Interviewer: The target is acyl-CoA thioesterase from Gammaproteobacteria: MNLAQFTHITEEHVRWGDCDMLGHVNNTLFLRYIESARIAYIEEVMHSDLLPGAQVGWVIADLHCNFRGQLHYPAKLETGSRITRVGSSSATIEAAIFANGEPAPVFTSTAVIVWCDYQEGKSLRIPDRIREAIRGHEGDVEGL

The starting antibody Fv is: VH: QITLKESGPTLVKPTQTLTLTCTVSGFPLSFLSIHWIRQPPGKALEWLGVIYRLGRTHYNAAFMSRLTITKDNSKNQVVLTMNNMDPVDTATYYCARLLSPEIPEDYWGQGTLVTVSS VL: DIQMTQSPSSLSASVGDRVTITCKASQDILIFLAWYQQKPGKAPKLLIYDASNRATGVPDRFSGSGYGTDFTFTISSLQPEDIATYFCQQSYSKRITFGQGTKLEIK

All structures and binding effects discussed here are predicted by computation, and none is measured in a laboratory.

With each chain numbered sequentially, the first mutation is E102I in the heavy chain (HC). What happens?

Designer: This CDR-H3 glutamate hydrogen-bonds to target S48 and rests against target W115. With isoleucine, the design ranks worse than the parent sequence, the best so far. It keeps W115 but loses S48, which suggests that a bulky hydrophobic group suits this partly polar spot poorly.

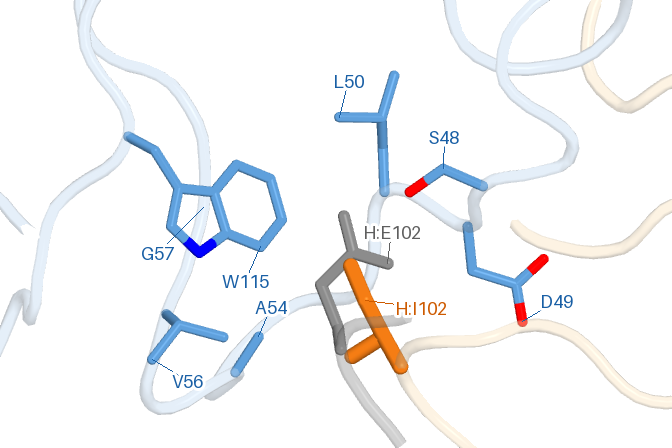
HC E102I is shown near target S48, D49 and W115, with the old side chain gray, the new one orange and target residues blue. Here and below, any dashes link polar atoms that lie close in one sampled model; the description keeps to bonds found in a majority of the models.

Interviewer: What about D50E in the light chain (LC)?

Designer: The aspartate, in CDR-L2, forms a salt bridge with target R129. Predicted affinity decreases sharply. Glutamate makes the same bridge and packing, so the contacts don't explain the loss, though its extra length may be hard to accommodate.

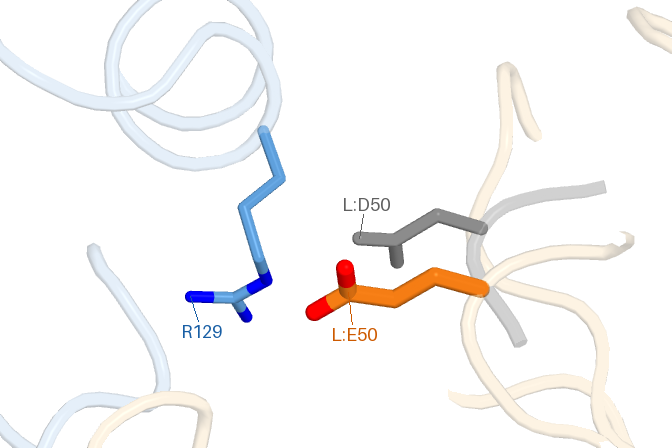
LC D50E is shown with target R129.

Interviewer: How does LC S91I fare?

Designer: This CDR-L3 serine only grazes target H47 and R129. The mutation is predicted to strengthen binding and joins the parent sequence. Isoleucine lies against H47 and hydrogen-bonds to it through its own backbone, while LC F32 also gains contact with H47. The larger side chain probably fills space that serine leaves open.

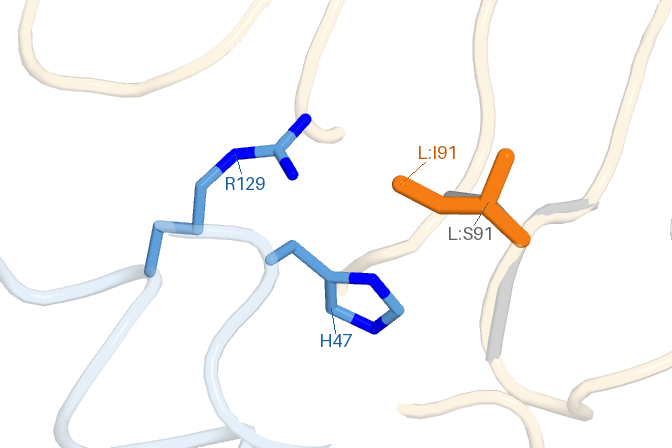
LC S91I is shown with target H47 and R129.

Interviewer: What comes of HC F31R+Y52R?

Designer: HC F31 in CDR-H1 touches target P52, and HC Y52 in CDR-H2 lies along target E43 and E44. This design ranks far worse. The arginines keep those neighbours without forming salt bridges. HC E102 gains target A54, but HC S33 loses its hydrogen bond to E43. Flat rings may fit these surfaces better than flexible, charged chains, although neither mutation can be blamed alone.

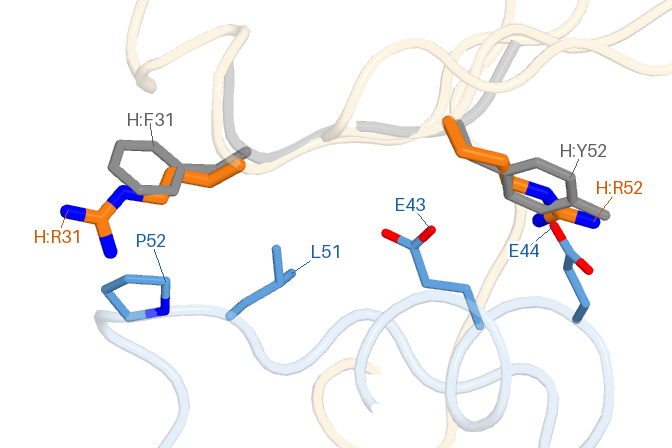
HC F31R+Y52R is shown with target E43, E44, L51 and P52.

Interviewer: And LC L30F, in CDR-L1?

Designer: The leucine sits against target E132. With phenylalanine, the antibody is expected to be a weaker binder. The ring meets target G136 instead, LC Y67 gains packing against E132, and LC I91 loses its packing against target H47. The added bulk may nudge the neighbouring loop out of place.

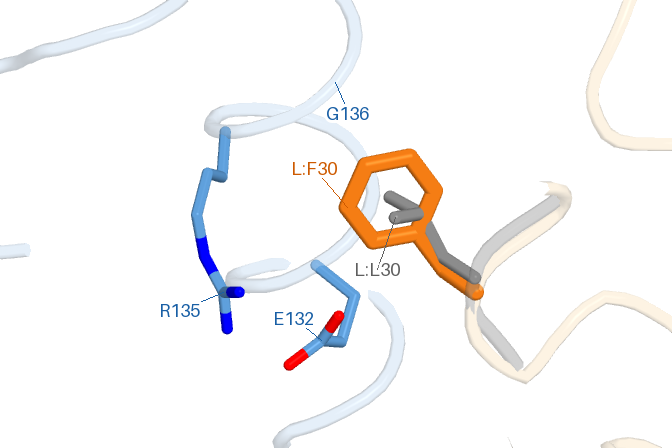
LC L30F is shown with target E132, R135 and G136.

Interviewer: What does HC E102M do?

Designer: In the current parent sequence, the glutamate hydrogen-bonds to target S48 and the backbone of target D49, and touches target W115. Predicted affinity decreases. Methionine turns toward target A54 and V56, HC P101 loses W115, and LC I91 loses its backbone hydrogen bond to target H47. Again, a sizeable hydrophobic side chain here seems to disturb the fit.

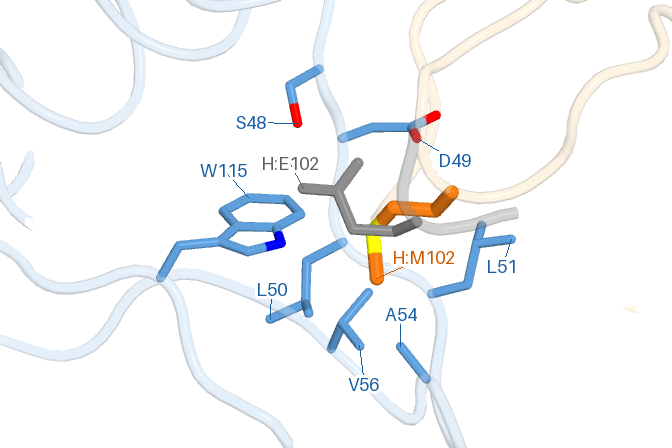
HC E102M is shown with target S48, D49, A54, V56 and W115.

Interviewer: How about LC I91D?

Designer: The isoleucine holds target H47 through packing and a backbone hydrogen bond. Replacing it is predicted to weaken binding. Aspartate forms a salt bridge with target R129 but gives up H47. HC P101 and LC I31 both lose R129, and HC S33 loses its bond to target E43. The new charge pair apparently cannot repay the lost contacts, and isoleucine stays.

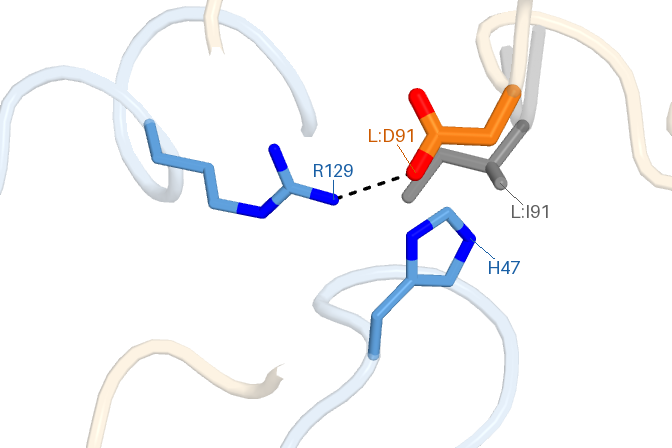
LC I91D is shown with target H47 and R129.

Interviewer: What happens with HC I103M + LC F32L?

Designer: HC I103, in CDR-H3, touches target L51, while LC F32, in CDR-L1, touches target H47, R129, E132 and A133. The design ranks better, so both mutations are carried forward. Methionine keeps L51, and leucine keeps only R129 and A133.

Elsewhere, HC R53 and E102 gain hydrogen bonds to the target backbone at D49 and L50, respectively, though E102 also nears the like charge of D49 and some other packing is lost. The loops may settle more comfortably, but the credit cannot be divided between the mutations.

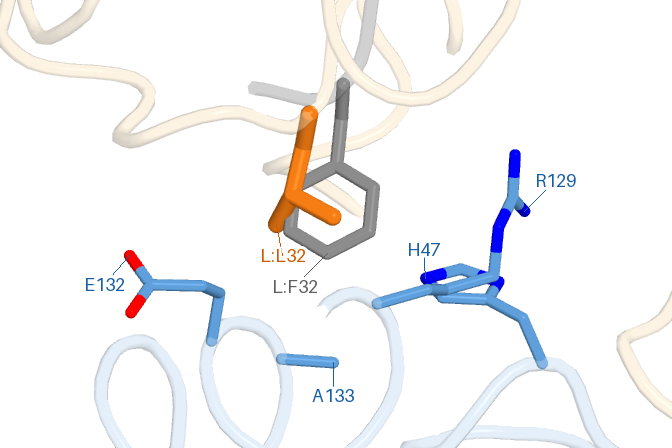
LC F32L is shown with target H47, R129, E132 and A133.

Interviewer: And HC S100Q, in CDR-H3?

Designer: The serine hydrogen-bonds to target D49. With glutamine, the design is expected to be a much weaker binder. It bonds to the backbone of target S48 and D49, but HC S33 switches from target E43 to D49, and HC R53 loses its packing against target I39 and E43. The longer side chain seems to gain contacts at its neighbours' expense.

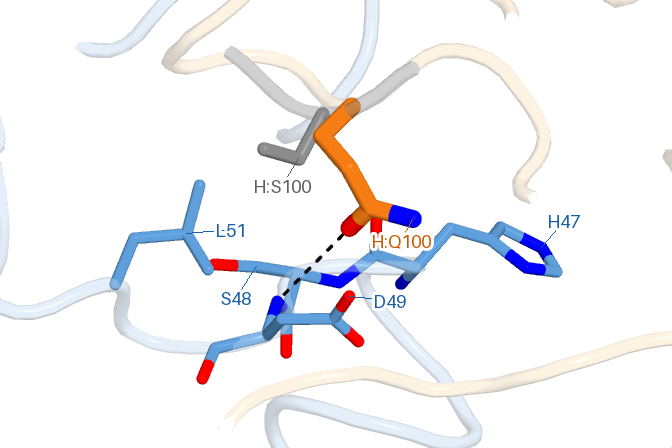
HC S100Q is shown with target H47, S48, D49 and L51.

Interviewer: Where does HC E102A land?

Designer: The glutamate now hydrogen-bonds to target S48 and the backbone of target D49 and L50, and also touches target A54 and W115. Predicted affinity is about unchanged, and the parent sequence keeps glutamate. Alanine touches only target L51, but HC S100 and P101 close in on S48, and the HC L99 backbone bonds to target R129.

So glutamate's hydrogen bonds look dispensable, perhaps because repulsion from D49 offsets them. Isoleucine and methionine may suffer mainly from their nonpolar bulk, although their parent sequences differ from this one.

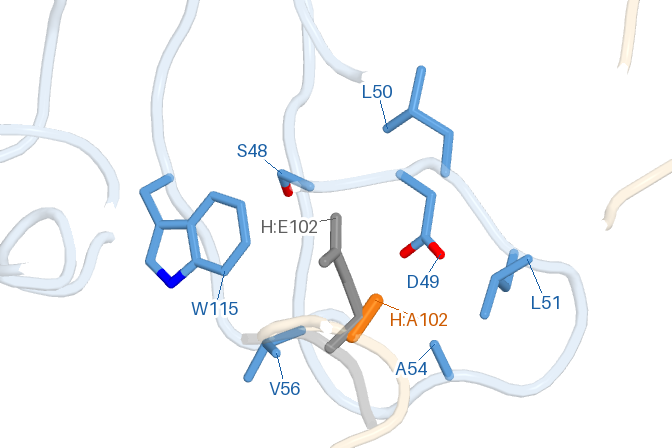
HC E102A is shown with target S48, D49, L50, L51 and W115.

Interviewer: What about HC R53Y+R56K, both in CDR-H2?

Designer: HC R53 lies against target I39 and E43 and hydrogen-bonds to the backbone of target D49 and L50. HC R56 touches target T10 and forms a salt bridge with target E44. The pair is predicted to weaken binding greatly.

Tyrosine keeps the packing, adds L50 and bonds to E43 through its backbone, but the bonds to the target backbone disappear. Lysine keeps the bridge and loses T10. Arginine's ability to donate hydrogen bonds to backbone carbonyls may matter, though this design does not separate the mutations.

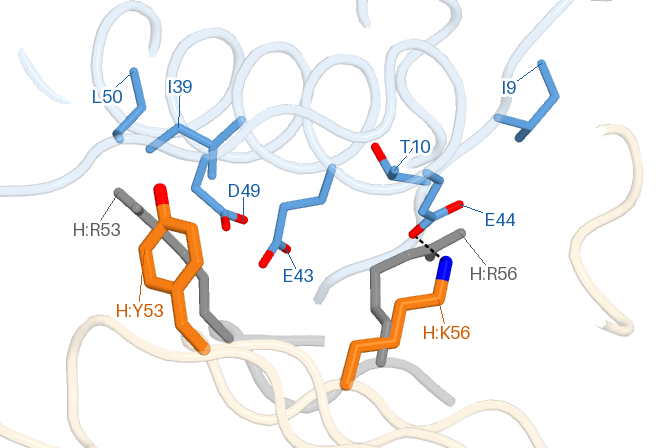
HC R53Y+R56K is shown with target T10, I39, E43, E44, D49 and L50.

Interviewer: How does HC R53N+R97G compare with the parent sequence?

Designer: HC R53 has the contacts just described, and HC R97, in CDR-H3, forms a salt bridge with target D49. Predicted affinity decreases steeply. Asparagine hydrogen-bonds to target E43 but no longer reaches target I39, D49 or L50. Glycine makes no lasting contact, and HC S100 also loses its bond to D49. Removing both positive charges from this acidic patch is the likely cost, with each mutation's share unknown.

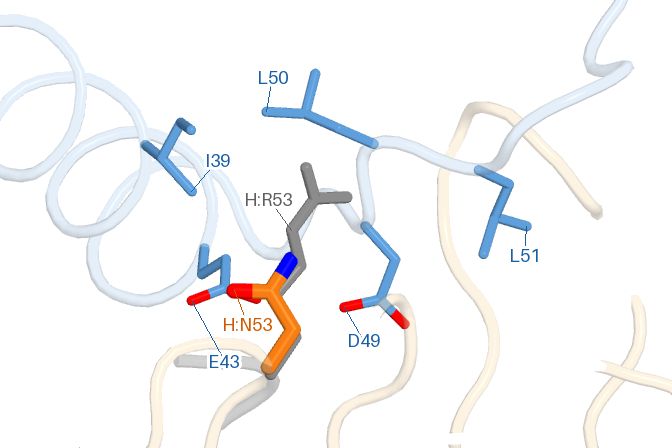
HC R53N is shown with target I39, E43, D49 and L50.

Interviewer: What is the effect of LC N53T?

Designer: This CDR-L2 asparagine has no consistent contact with the target. The design ranks about level with the parent sequence and is not carried forward. Threonine does not engage the target either, which probably explains the indifference.

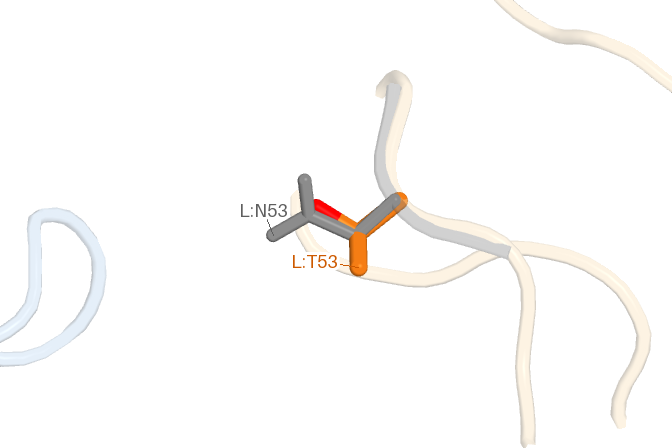
LC N53T is shown with no target residue near enough to draw.

Interviewer: And HC F31Y + LC Y92F?

Designer: HC F31 rests on target P52, and LC Y92, in CDR-L3, on target G136. Predicted binding is essentially the same, so the parent sequence stands. Each new ring keeps the same partner. The hydroxyl seems to matter little at either site, although opposing effects could cancel.

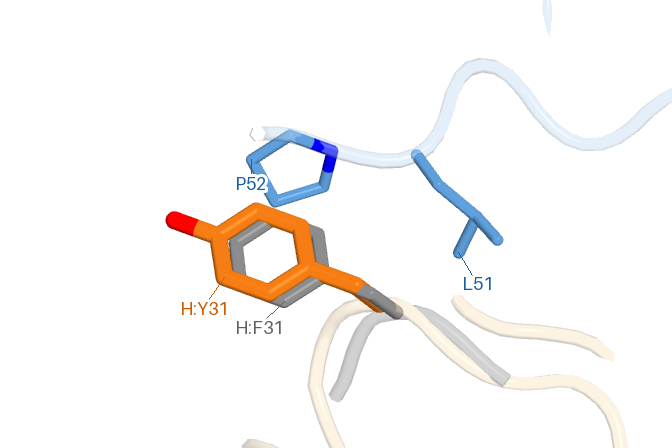
HC F31Y is shown with target L51 and P52.

Interviewer: What does HC S33K do?

Designer: This CDR-H1 serine hydrogen-bonds to target E43. Predicted affinity increases, and the mutation is kept. Lysine lies along E43, bonds to the backbone of target E43 and S48, and forms a salt bridge with target D49. Nearby, the HC L99 backbone gains a bond to target R129, while HC R53 and E102 lose their bonds to the target backbone at D49 and L50, respectively. A long, positive side chain plausibly suits this cluster of carboxylates and carbonyls.

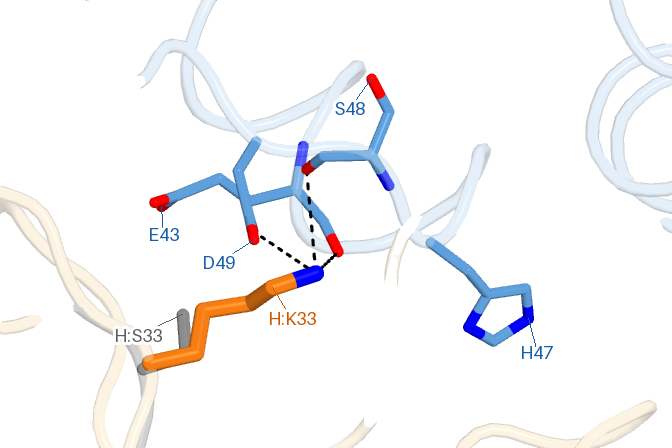
HC S33K is shown with target E43, H47, S48 and D49.

Interviewer: Which design is best overall?

Designer: The one carrying HC S33K+I103M and LC F32L+S91I. It ranks far better than the start, and its interface is predicted with confidence. Its sequence is: VH: QITLKESGPTLVKPTQTLTLTCTVSGFPLSFLKIHWIRQPPGKALEWLGVIYRLGRTHYNAAFMSRLTITKDNSKNQVVLTMNNMDPVDTATYYCARLLSPEMPEDYWGQGTLVTVSS VL: DIQMTQSPSSLSASVGDRVTITCKASQDILILLAWYQQKPGKAPKLLIYDASNRATGVPDRFSGSGYGTDFTFTISSLQPEDIATYFCQQIYSKRITFGQGTKLEIK

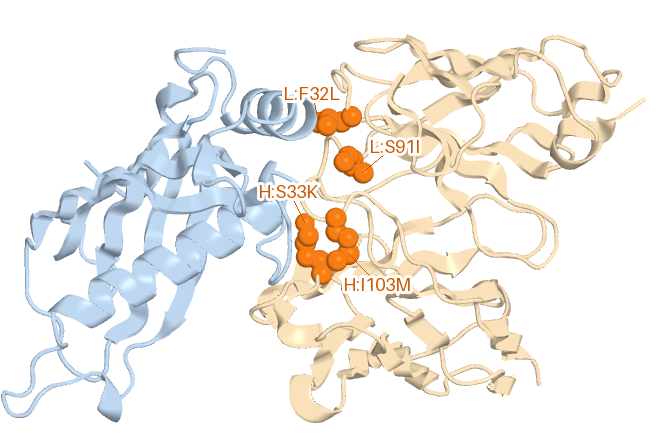
The final complex is shown with the target pale blue, the binder pale orange and the side chains that differ from the start as orange spheres.

Interviewer: So what does this target want from a binder?

Designer: The predictions favor long, positive side chains facing its acidic patch. HC K33 and R97 pair with target D49, HC R53 with target E43, and HC R56 and LC K94 with target E44. Opposite target R129, they favor the short aspartate of LC D50.

Around those charges, they favor well-fitted packing: LC I91 against target H47, and aromatic rings at HC 31, HC 52 and LC 92. HC M103 on target L51 and LC L32 on target R129 and A133 are supported only as a pair. In CDR-H3, they favor the small serine at HC 100 and accept either glutamate or alanine at HC 102.

They argue against larger hydrophobic residues at HC 102, extra length or bulk at HC 100, LC 30 or LC 50, and the paired replacements of the HC arginines. Added charge alone is not enough, since HC F31R+Y52R and LC I91D both lower predicted affinity. Each new contact has to be weighed against what it displaces.